Designing an antibody against D-ribose pyranase

How does an antibody grip a surface where acids, bases and exposed hydrophobic side chains lie side by side? This site on Pseudomonas fluorescens D-ribose pyranase spreads that mixture across helices, strands and loops, so covering its greasy patches risks stripping water from charged groups.

Target sequence: MKKTPLLNVALSRLIASLGHGDVVVIGDAGLPVPPGVELIDLALTHGVPDFVSTLKVVLSEMQVESHALAKEIFDKQPTALSTLDELNDEGSLGRRDLLSHEQFKVLSRQARAIVRTGECQPYCNIVLVAGVTF

Starting antibody Fv: VH: QVQLVQSGAEVKKPGASVKVSCKASGYTFGDYYINWVRQAPGQGLEWMGDIDPYSGKTQYDKKFQGRVTMTRDTSISTAYMELSRLRSDDTAVYYCARFLWINVPDEDGNVWGQGTTVTVSS VL: DIQMTQSPSFLSASVGDRVTITCRASQGISNKLAWYQQKPEKAPKRLIYAAKDLESGVPSRFSGSGSGTEFTLTISSLQPEDFATYYCQQHWGNGLTFGQGTKLEIK

The two are predicted to dock like this:
Amino acid sequence: MKKTPLLNVALSRLIASLGHGDVVVIGDAGLPVPPGVELIDLALTHGVPDFVSTLKVVLSEMQVESHALAKEIFDKQPTALSTLDELNDEGSLGRRDLLSHEQFKVLSRQARAIVRTGECQPYCNIVLVAGVTF
Amino acid sequence: QVQLVQSGAEVKKPGASVKVSCKASGYTFGDYYINWVRQAPGQGLEWMGDIDPYSGKTQYDKKFQGRVTMTRDTSISTAYMELSRLRSDDTAVYYCARFLWINVPDEDGNVWGQGTTVTVSS
Amino acid sequence: DIQMTQSPSFLSASVGDRVTITCRASQGISNKLAWYQQKPEKAPKRLIYAAKDLESGVPSRFSGSGSGTEFTLTISSLQPEDFATYYCQQHWGNGLTFGQGTKLEIK
């Protein structure tokens, strides 16, 4: 039995396999998945799992050196934004970049995997760049 | 238009301090890190550090740790770099630049200030 | 600290020549490398990001290759406006490091 909150086998395998600088995307239910990128589809139904819960579980196991958000998140103000700012202030997300839609698509094509949640609020997408644990 | 406009040239004596300003316009100031890079005459580019204008958090290259202070004033969209205890080998052009940490194209182009010449002479 | 070593330090070539500049990182940096062009009395301009991807508006005669520790910038047919100094730059660690530069002179 694992001792951490992360129970999902595919996520556990992904995180254990990450190298420094690898890219993981966690996104809302509508996030497009580029051809050739591994999809870890967690979406069960509308809102389940939500973006924030998924992110916190991933961060419990993943060291992050930097992250990126779509610029539009600041206009749309989803409920996740306050949690993202708290995590950023704590240093759990490393350095922040704000991306356009086109820049986000570039990173999505480079992702080691995309984790799709059931989140329905728009622009609840985050790019995580793996750091070192040592 | 996205711009970074720096303060004018400075002449200083050894032991003094210099504070260079970098005013941003044409974008949301808190969205990008501001990096400081210098170039001594006839030499290459040397990264000094950066600041996140949103949080005010800084990171300095170890060569400058203890002599450099990077700050910002969000009300006027301006970043500052102060270098203390100047020596003659601090004579350089000092640039501010906004970089994306993530490896993507910069849609507004790679934006640098025009550079500020700092001369340190007795 | 990640050190970036460029070679050559100086390069002289004729219009139309194929030019190659190399950059070696002191440790693996994946594709976290950019190439910059700097003309006299101007700020640097990024040409290539992610080791091989051209910035918007950069002529197709410029190309980048490499991964890990060894990287190259190639100009397939040198033009008079390519007179400049070229720098590689890494952003793998918590900071940035530039190579020492390669000054390209056109005969």
């Amino acid at each position: 039995m694992k001792k951490t909150p992360l129970l999902n086998v595919a996520l556990s395998r992904l995180i254990a396999s990450l190298g420094h600088g690898d890219v993981v995307v966690i996104g809302d239910a509508g996030l497009p998945v580029p051809p050739g990128v591994e999809l870890i589809d967690l979406a069960l139904t509308h809102g389940v799992p939500d973006f924030v819960s998924t992110l916190k579980v991933v961060l419990s196991e993943m060291q992050v050196e930097s992250h990126a958000l779509a610029k539009e998140i600041f206009d749309k103000q989803p409920t996740a934004l306050s949690t993202l700012d708290e995590l950023n202030d704590e240093g759990s997300l490393g350095r922040r970049d704000l991306l356009s839609h086109e820049q986000f698509k570039v990173l999505s094509r480079q992702a080691r995997a995309i984790v799709r949640t059931g989140e329905c609020q728009p622009y609840c997408n985050i790019v995580l760049v793996a750091g070192v644990t040592f | 238009q996205v711009q970074l406009v720096q303060s004018g040239a400075e002449v200083k004596k050894p032991g003094a301090s210099v504070k260079v300003s970098c005013k941003a316009s044409g974008y949301t100031f808190g969205d990008y890190y501001i990096n400081w890079v210098r170039q001594a005459p006839g030499q290459g580019l040397e990264w000094m550090g950066d600041i996140d204008p949103y949080s005010g958090k800084t990171q300095y290259d170890k060569k400058f740790q203890g002599r450099v202070t990077m700050t910002r004033d969000t009300s006027i969209s301006t970043a500052y770099m102060e270098l203390s205890r100047l020596r003659s080998d601090d004579t350089a052009v000092y640039y501010c630049a906004r970089f994306l940490w993530i490896n993507v194209p910069d849609e507004d182009g790679n934006v640098w200030g025009q550079g500020t010449t700092v001369t340190v002479s007795s | 600290d990640i050190q970036m070593t460029q070679s050559p330090s100086f390069l002289s070539a004729s219009v139309g020549d194929r030019v190659t500049i190399t950059c070696r990182a002191s440790q693996g940096i994946s594709n976290k490398l950019a190439w910059y062009q700097q003309k006299p009395e101007k700020a640097p301009k990024r040409l290539i990001y992610a080791a091989k991807d051209l910035e918007s508006g950069v002529p197709s005669r410029f190309s980048g290759s490499g991964s890990g520790t060894e990287f190259t910038l190639t100009i397939s047919s040198l033009q008079p406006e390519d007179f400049a100094t070229y720098y590689c730059q890494q952003h793998w660690g918590n900071g940035l490091t530039f190579g020492q530069g390669t000054k390209l002179e056109i005969k």

Every structure and binding effect here is computed rather than measured. H: and L: mark the antibody's heavy and light chains, each numbered sequentially, and target residues carry no prefix. Each candidate is built on, and compared with, the best design so far.

1. Problem: In CDR-H3, H:Ile102 rests against Asp97 and Leu107, and its backbone hydrogen-bonds to Asp97. Does H:I102R strengthen, weaken or preserve binding? Solution: Weakens it, by this estimate. No reliable pose emerges, but arginine's charge may suit this partly hydrophobic spot poorly.

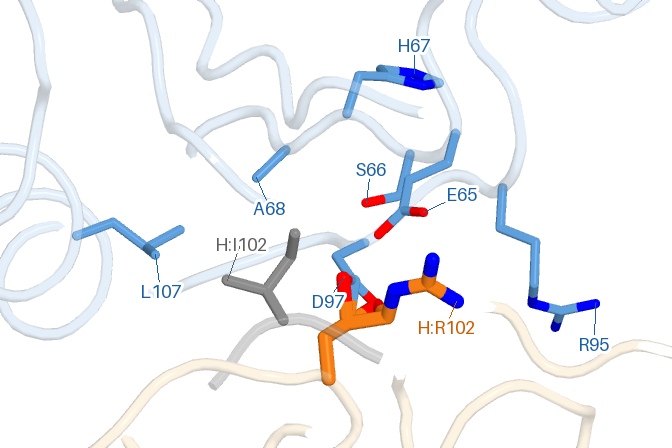
H:I102R is shown near Asp97 and Leu107, with the old side chain gray, the new one orange and target residues blue. These views use one predicted model apiece and draw its polar contacts as dashes; some don't hold up in repeat predictions, and the text doesn't count them.

2. Problem: H:Lys57 hydrogen-bonds to the Asn88 and Asp89 backbones, H:Leu100 touches Asp97, and H:Pro105 meets Gln103 and Val106. Do H:K57H, H:L100H and H:P105L together hurt or help? Solution: They hurt predicted binding. The pose is uncertain, though losing proline may loosen CDR-H3.

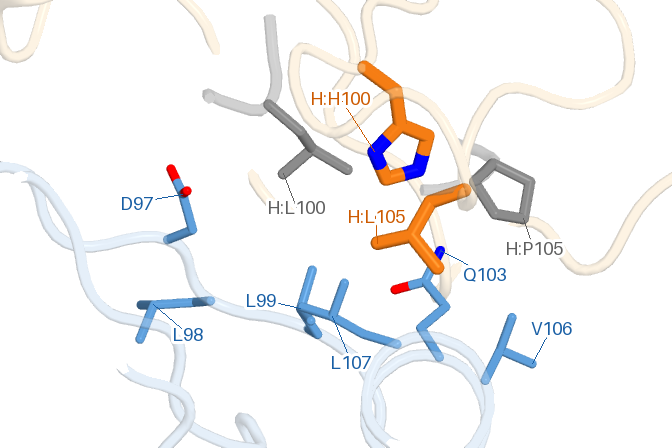
H:P105L and H:L100H appear with Asp97, Gln103 and Val106.

3. Problem: In CDR-L3, L:Trp92 lies against His20 and hydrogen-bonds to it. Should L:W92F be avoided? Solution: Yes, predicted binding drops. Phenylalanine lacks tryptophan's ring NH, which might matter, but the model cannot place this candidate reliably.

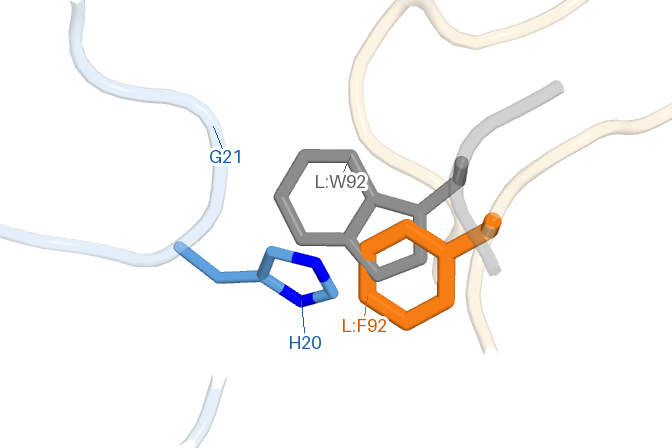
L:W92F appears beside His20 and Gly21.

4. Problem: H:Val104 sits against the helix carrying Gln103 and Leu107. What is your estimate for H:V104Y? Solution: Weaker binding is predicted. The new contacts are unresolved; perhaps tyrosine is too bulky here.

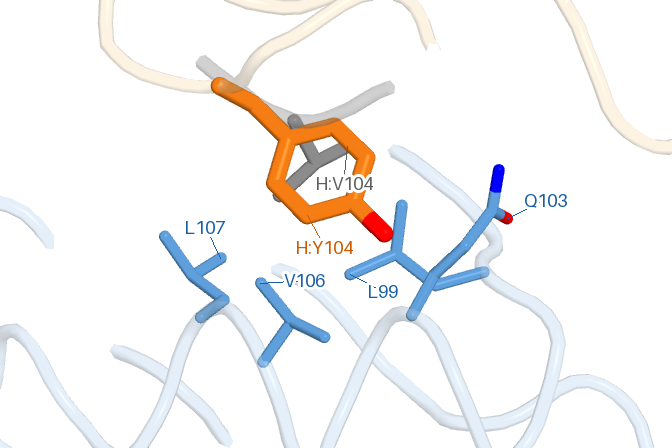
H:V104Y appears with Gln103, Val106 and Leu107.

5. Problem: H:Asn103 grazes Leu107 and Gln110, H:Val104 meets Gln103 and Leu107, and H:Glu107 hydrogen-bonds to Ser100. Say whether H:N103Y, H:V104Y and H:E107K hurt or help. Solution: They hurt, the model says, and leave no dependable pose. H:V104Y already scores poorly alone, so its companions cannot be judged.

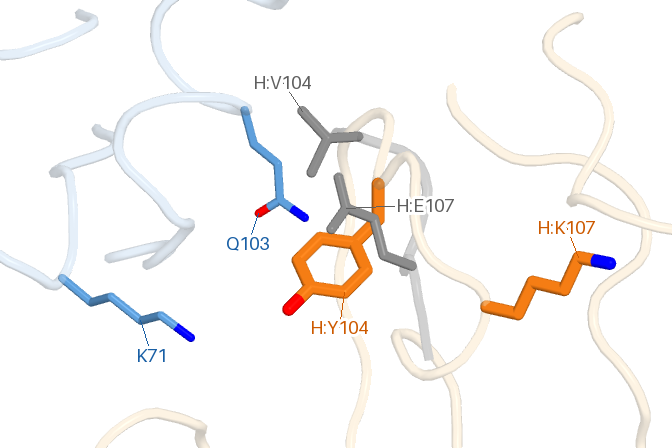
H:V104Y and H:E107K appear with Lys71 and Gln103, the old binder overlaid on the new pose.

6. Problem: H:Asp31 touches Leu98, H:Tyr32 brushes Lys71, and H:Ile102 contacts Asp97 and Leu107. Should we avoid combining H:D31F, H:Y32Q and H:I102Y? Solution: Yes, computed binding falls. The geometry is doubtful, although a rigid ring may fit poorly at H:102.

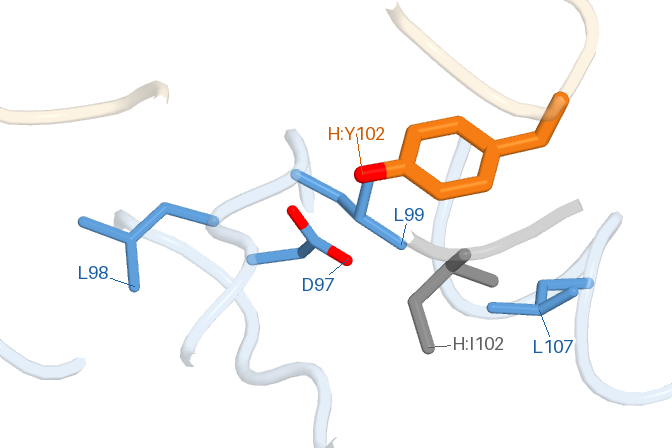
H:I102Y appears with Asp97 and Leu107, the old binder overlaid on the new pose.

7. Problem: H:Trp101 leans on Arg95, and its backbone hydrogen-bonds to Asp97. Does H:W101R strengthen, weaken or preserve binding? Solution: Strengthens it greatly, by this estimate, and the swap is carried forward. Arginine lies against Arg95 despite their like charges. L:Lys32 gains a hydrogen bond to the Gly21 backbone, while H:Gln59 and H:Ile102 lose theirs to Arg95 and Asp97. These contacts do not explain so large a gain, though arginines can stack and nearby Asp97 may offset the repulsion.

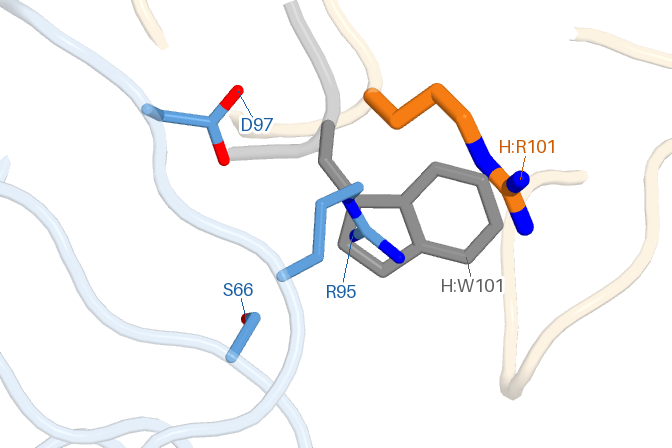
H:W101R appears with Ser66, Arg95 and Asp97.

8. Problem: L:Gly93 only skims His20 and Glu65. Does L:G93K hurt or help? Solution: It hurts predicted binding. Lysine reaches His20, but L:Lys32 lets go of Gly21 and heavy-chain contacts shift, suggesting that the long cation is awkward to accommodate.

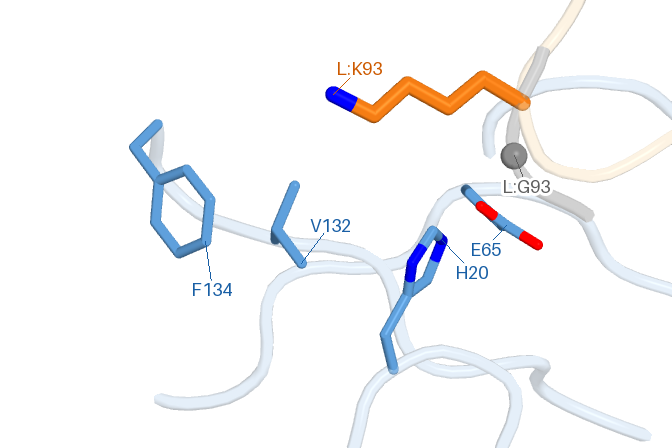
L:G93K appears near His20 and Glu65.

9. Problem: H:Tyr32 now hydrogen-bonds to Lys71, H:Arg101 meets Arg95, and H:Glu107 bonds to Ser100. Should the set H:Y32W, H:R101W and H:E107T be avoided? Solution: Yes, predicted binding drops sharply. No trustworthy pose remains, but undoing the favorable arginine swap probably contributes.

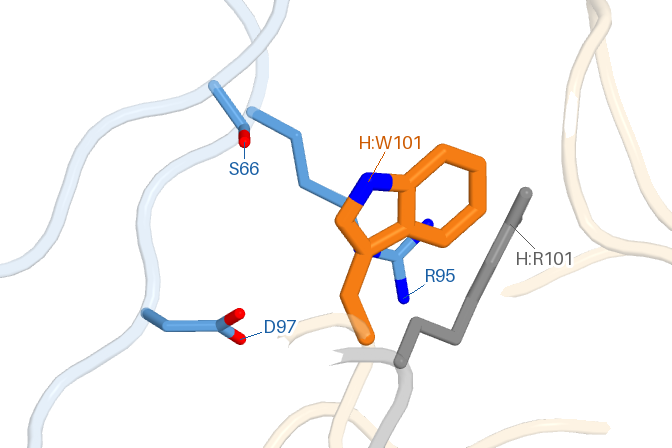
H:R101W appears with Ser66, Arg95 and Asp97.

10. Problem: H:Arg101 touches Arg95, L:Trp92 touches His20, and H:Asn110 has no lasting contact. What do you expect from H:R101W, H:N110Q and L:W92F? Solution: Much weaker binding, by this estimate. Tryptophan restores its backbone bond to Asp97, phenylalanine still meets His20, and glutamine stays free. Both aromatic choices fare worse in single-swap comparisons, so both may cost something here.

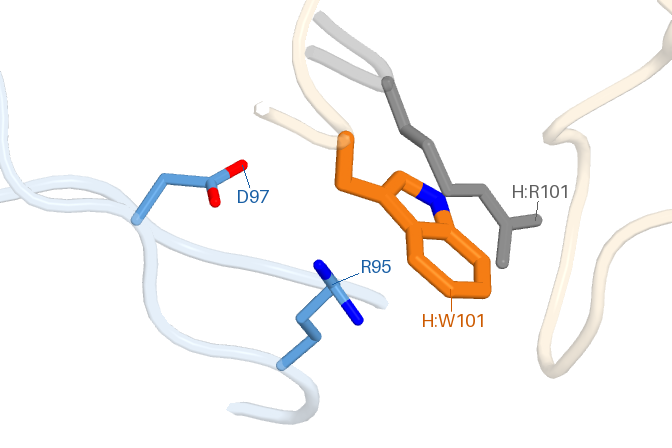
H:R101W appears beside Arg95 and Asp97.

11. Problem: The H:Asn103 backbone bonds to Gln110, L:Lys32 bonds to the Gly21 backbone, and L:Trp92 covers His20. Do H:N103Q, L:K32Q and L:W92T hurt or help? Solution: Neither, in the model, and they are not kept. L:Gln32 preserves its bond, while H:Gln103 and L:Thr92 make only glancing contact. A new salt bridge from H:Asp31 to Lys71 may compensate.

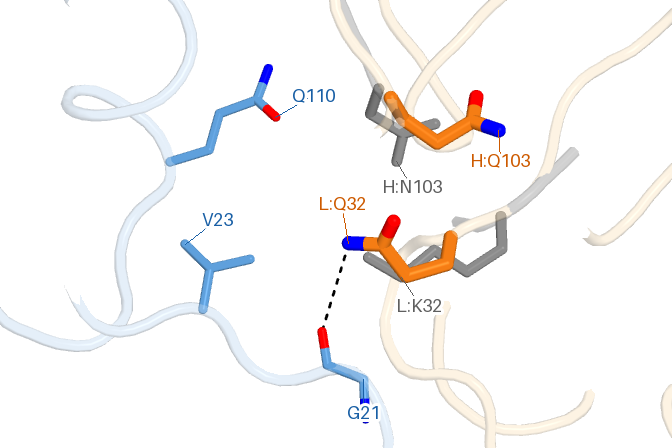
L:K32Q and H:N103Q appear with Gly21 and Gln110.

12. Problem: H:Ser55 in CDR-H2 has no stable partner, L:Lys32 holds Gly21, and L:Trp92 meets His20. Should we avoid combining H:S55Y, L:K32L and L:W92R? Solution: Yes, expected binding falls. Tyrosine hydrogen-bonds to Asp85 and arginine to His20, but leucine's side chain cannot bond to Gly21, a loss that may outweigh those gains.

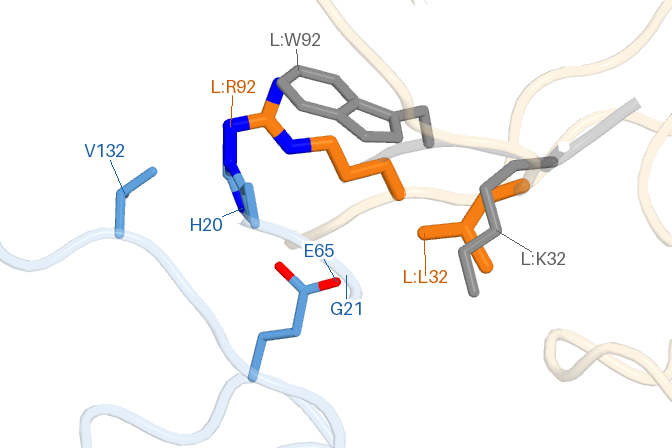
L:W92R and L:K32L appear with His20, Gly21 and Glu65.

13. Problem: L:Gly93 still grazes His20 and Glu65. Does L:G93N strengthen, weaken or preserve binding? Solution: Preserves it, by this estimate, so the best design so far stands. Like lysine, asparagine meets His20 while the Gly21 contact disappears. Here, however, L:Asn94 gains a bond to the Glu65 backbone, perhaps balancing the loss.

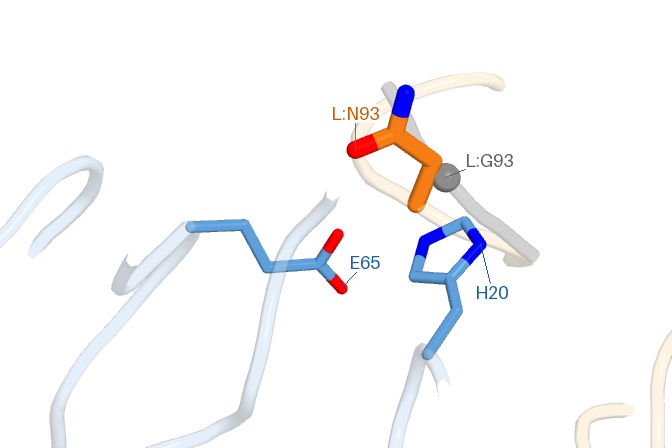
L:G93N appears near His20 and Glu65.

14. Problem: H:Ile102 contacts Asp97 and Leu107, L:Lys32 holds Gly21, and L:Gly93 skims His20. Say whether H:I102M, L:K32R and L:G93N hurt or help. Solution: They help predicted binding, and all are kept. Methionine additionally reaches Ser66, His67, Ala68 and Val129, arginine retains the Gly21 bond, and asparagine finds no steady partner. Methionine's flexible, unbranched chain may fit better, though its contribution is not isolated.

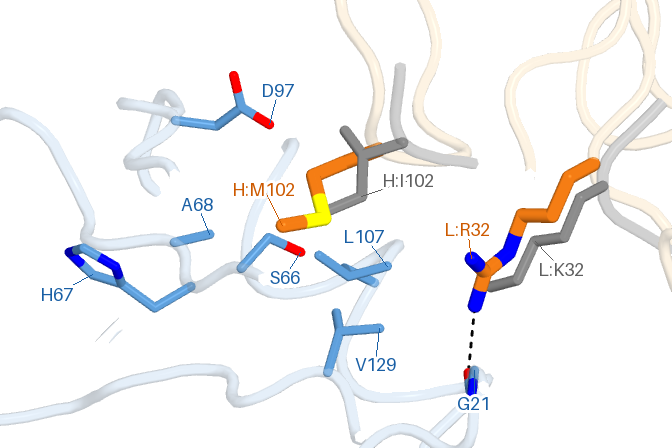
H:I102M and L:K32R appear with Gly21, Ser66, Asp97 and Val129.

15. Problem: H:Asn103 hydrogen-bonds through its backbone to Gln110. Should H:N103D be avoided? Solution: Not necessarily; it is predicted to be neutral, although it is not adopted. The bond survives, presumably because it does not involve this side chain.

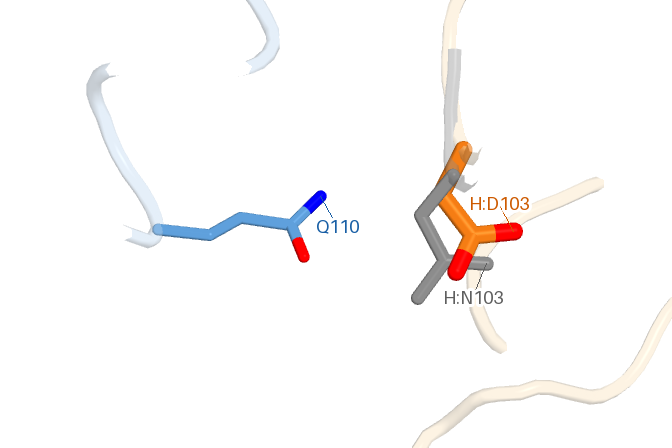
H:N103D appears beside Gln110.

16. Problem: In CDR-H1, H:Asp31 rests on Leu98, while H:Gly30 and the light chain's L:Asn31 lack lasting contacts. What is your estimate for H:G30T, H:D31L and L:N31H? Solution: Stronger binding is predicted, and the set is carried forward. Leucine settles against Lys71 and Phe74, threonine brushes Leu98, and histidine stays free. H:Tyr33 gains a bond to the Arg96 backbone and H:Tyr54 meets Phe74, although H:Met102 sheds some contacts. Better hydrophobic cover around Phe74 is a plausible reason.

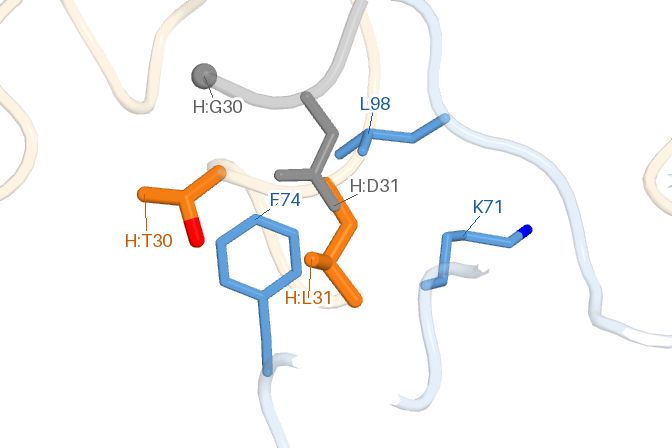
H:D31L and H:G30T appear with Lys71, Phe74 and Leu98.

17. Problem: H:Arg101 still presses against the like-charged Arg95. Does H:R101Q hurt or help? Solution: It hurts computed binding. Glutamine scarcely reaches Arg95, H:Gln59 loses the bond it has regained there, and H:Leu31 leaves Lys71. Arginine's reach or charge seems worth more than relief from repulsion.

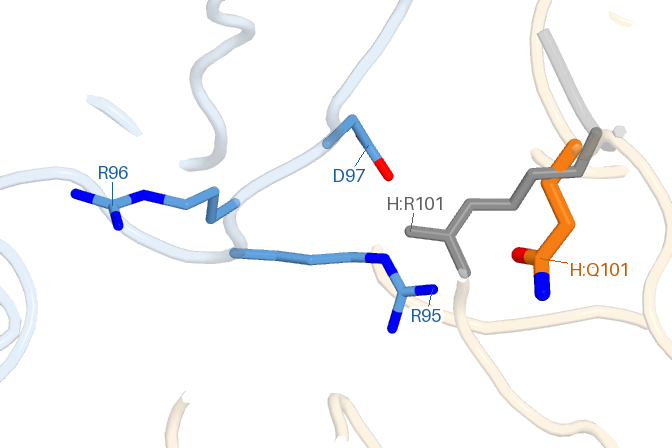
H:R101Q appears with Arg95, Arg96 and Asp97.

18. Problem: H:Asn103 bonds to Gln110, H:Asp106 grazes Gln103, and L:Trp92 covers His20. Should the set H:N103T, H:D106I and L:W92S be avoided? Solution: Yes, predicted binding falls steeply. Isoleucine engages Gln103 and Val106, but threonine loses the Gln110 bond and serine leaves His20. Those losses may matter, yet candidate 11 tolerates similar ones, so the explanation is incomplete.

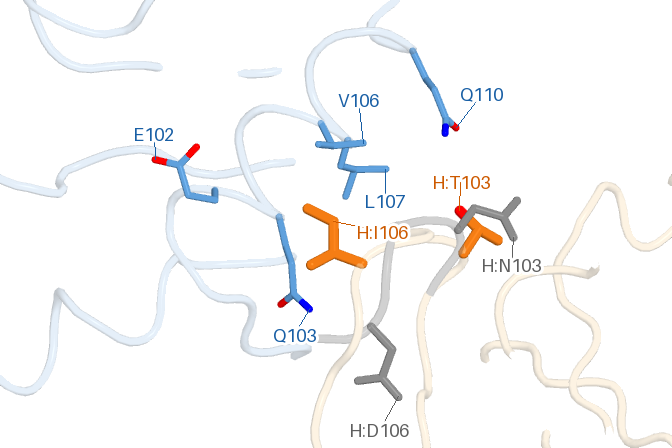
H:D106I and H:N103T appear with Gln103, Val106 and Gln110.

The best design overall is candidate 16, with a confidently modelled interface and far better predicted binding than the start. It carries H:G30T, H:D31L, H:W101R, H:I102M, L:N31H, L:K32R and L:G93N.

Final sequence: VH: QVQLVQSGAEVKKPGASVKVSCKASGYTFTLYYINWVRQAPGQGLEWMGDIDPYSGKTQYDKKFQGRVTMTRDTSISTAYMELSRLRSDDTAVYYCARFLRMNVPDEDGNVWGQGTTVTVSS VL: DIQMTQSPSFLSASVGDRVTITCRASQGISHRLAWYQQKPEKAPKRLIYAAKDLESGVPSRFSGSGSGTEFTLTISSLQPEDFATYYCQQHWNNGLTFGQGTKLEIK

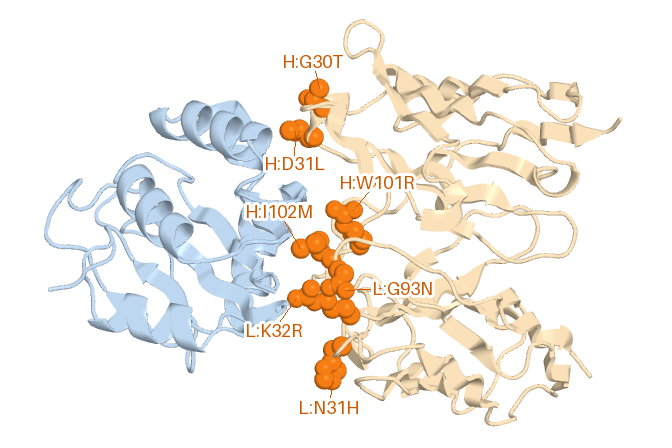
The final complex shows the target in pale blue, the binder in pale orange and the changed side chains as orange spheres.

So what does this target want? The predictions most clearly favor arginine at H:101, over tryptophan or glutamine, beside Arg95. That target residue also forms a salt bridge with H:Asp50 and meets H:Tyr33 and H:Gln59. On the weaker evidence of grouped swaps, they favor flexible, nonpolar methionine at H:102 against Asp97 and Leu99, leucine at H:31 against Lys71 and Phe74, and a hydrogen-bond donor at L:32 for Gly21.

The favored design also keeps compact H:Val104 and H:Pro105 on the Gln103 helix, acidic H:Glu107 and H:Asp108 facing Ser100 and Lys71 respectively, and L:Trp92 against His20. The predictions argue against arginine at H:102, tyrosine at H:104, phenylalanine at L:92 and lysine at L:93.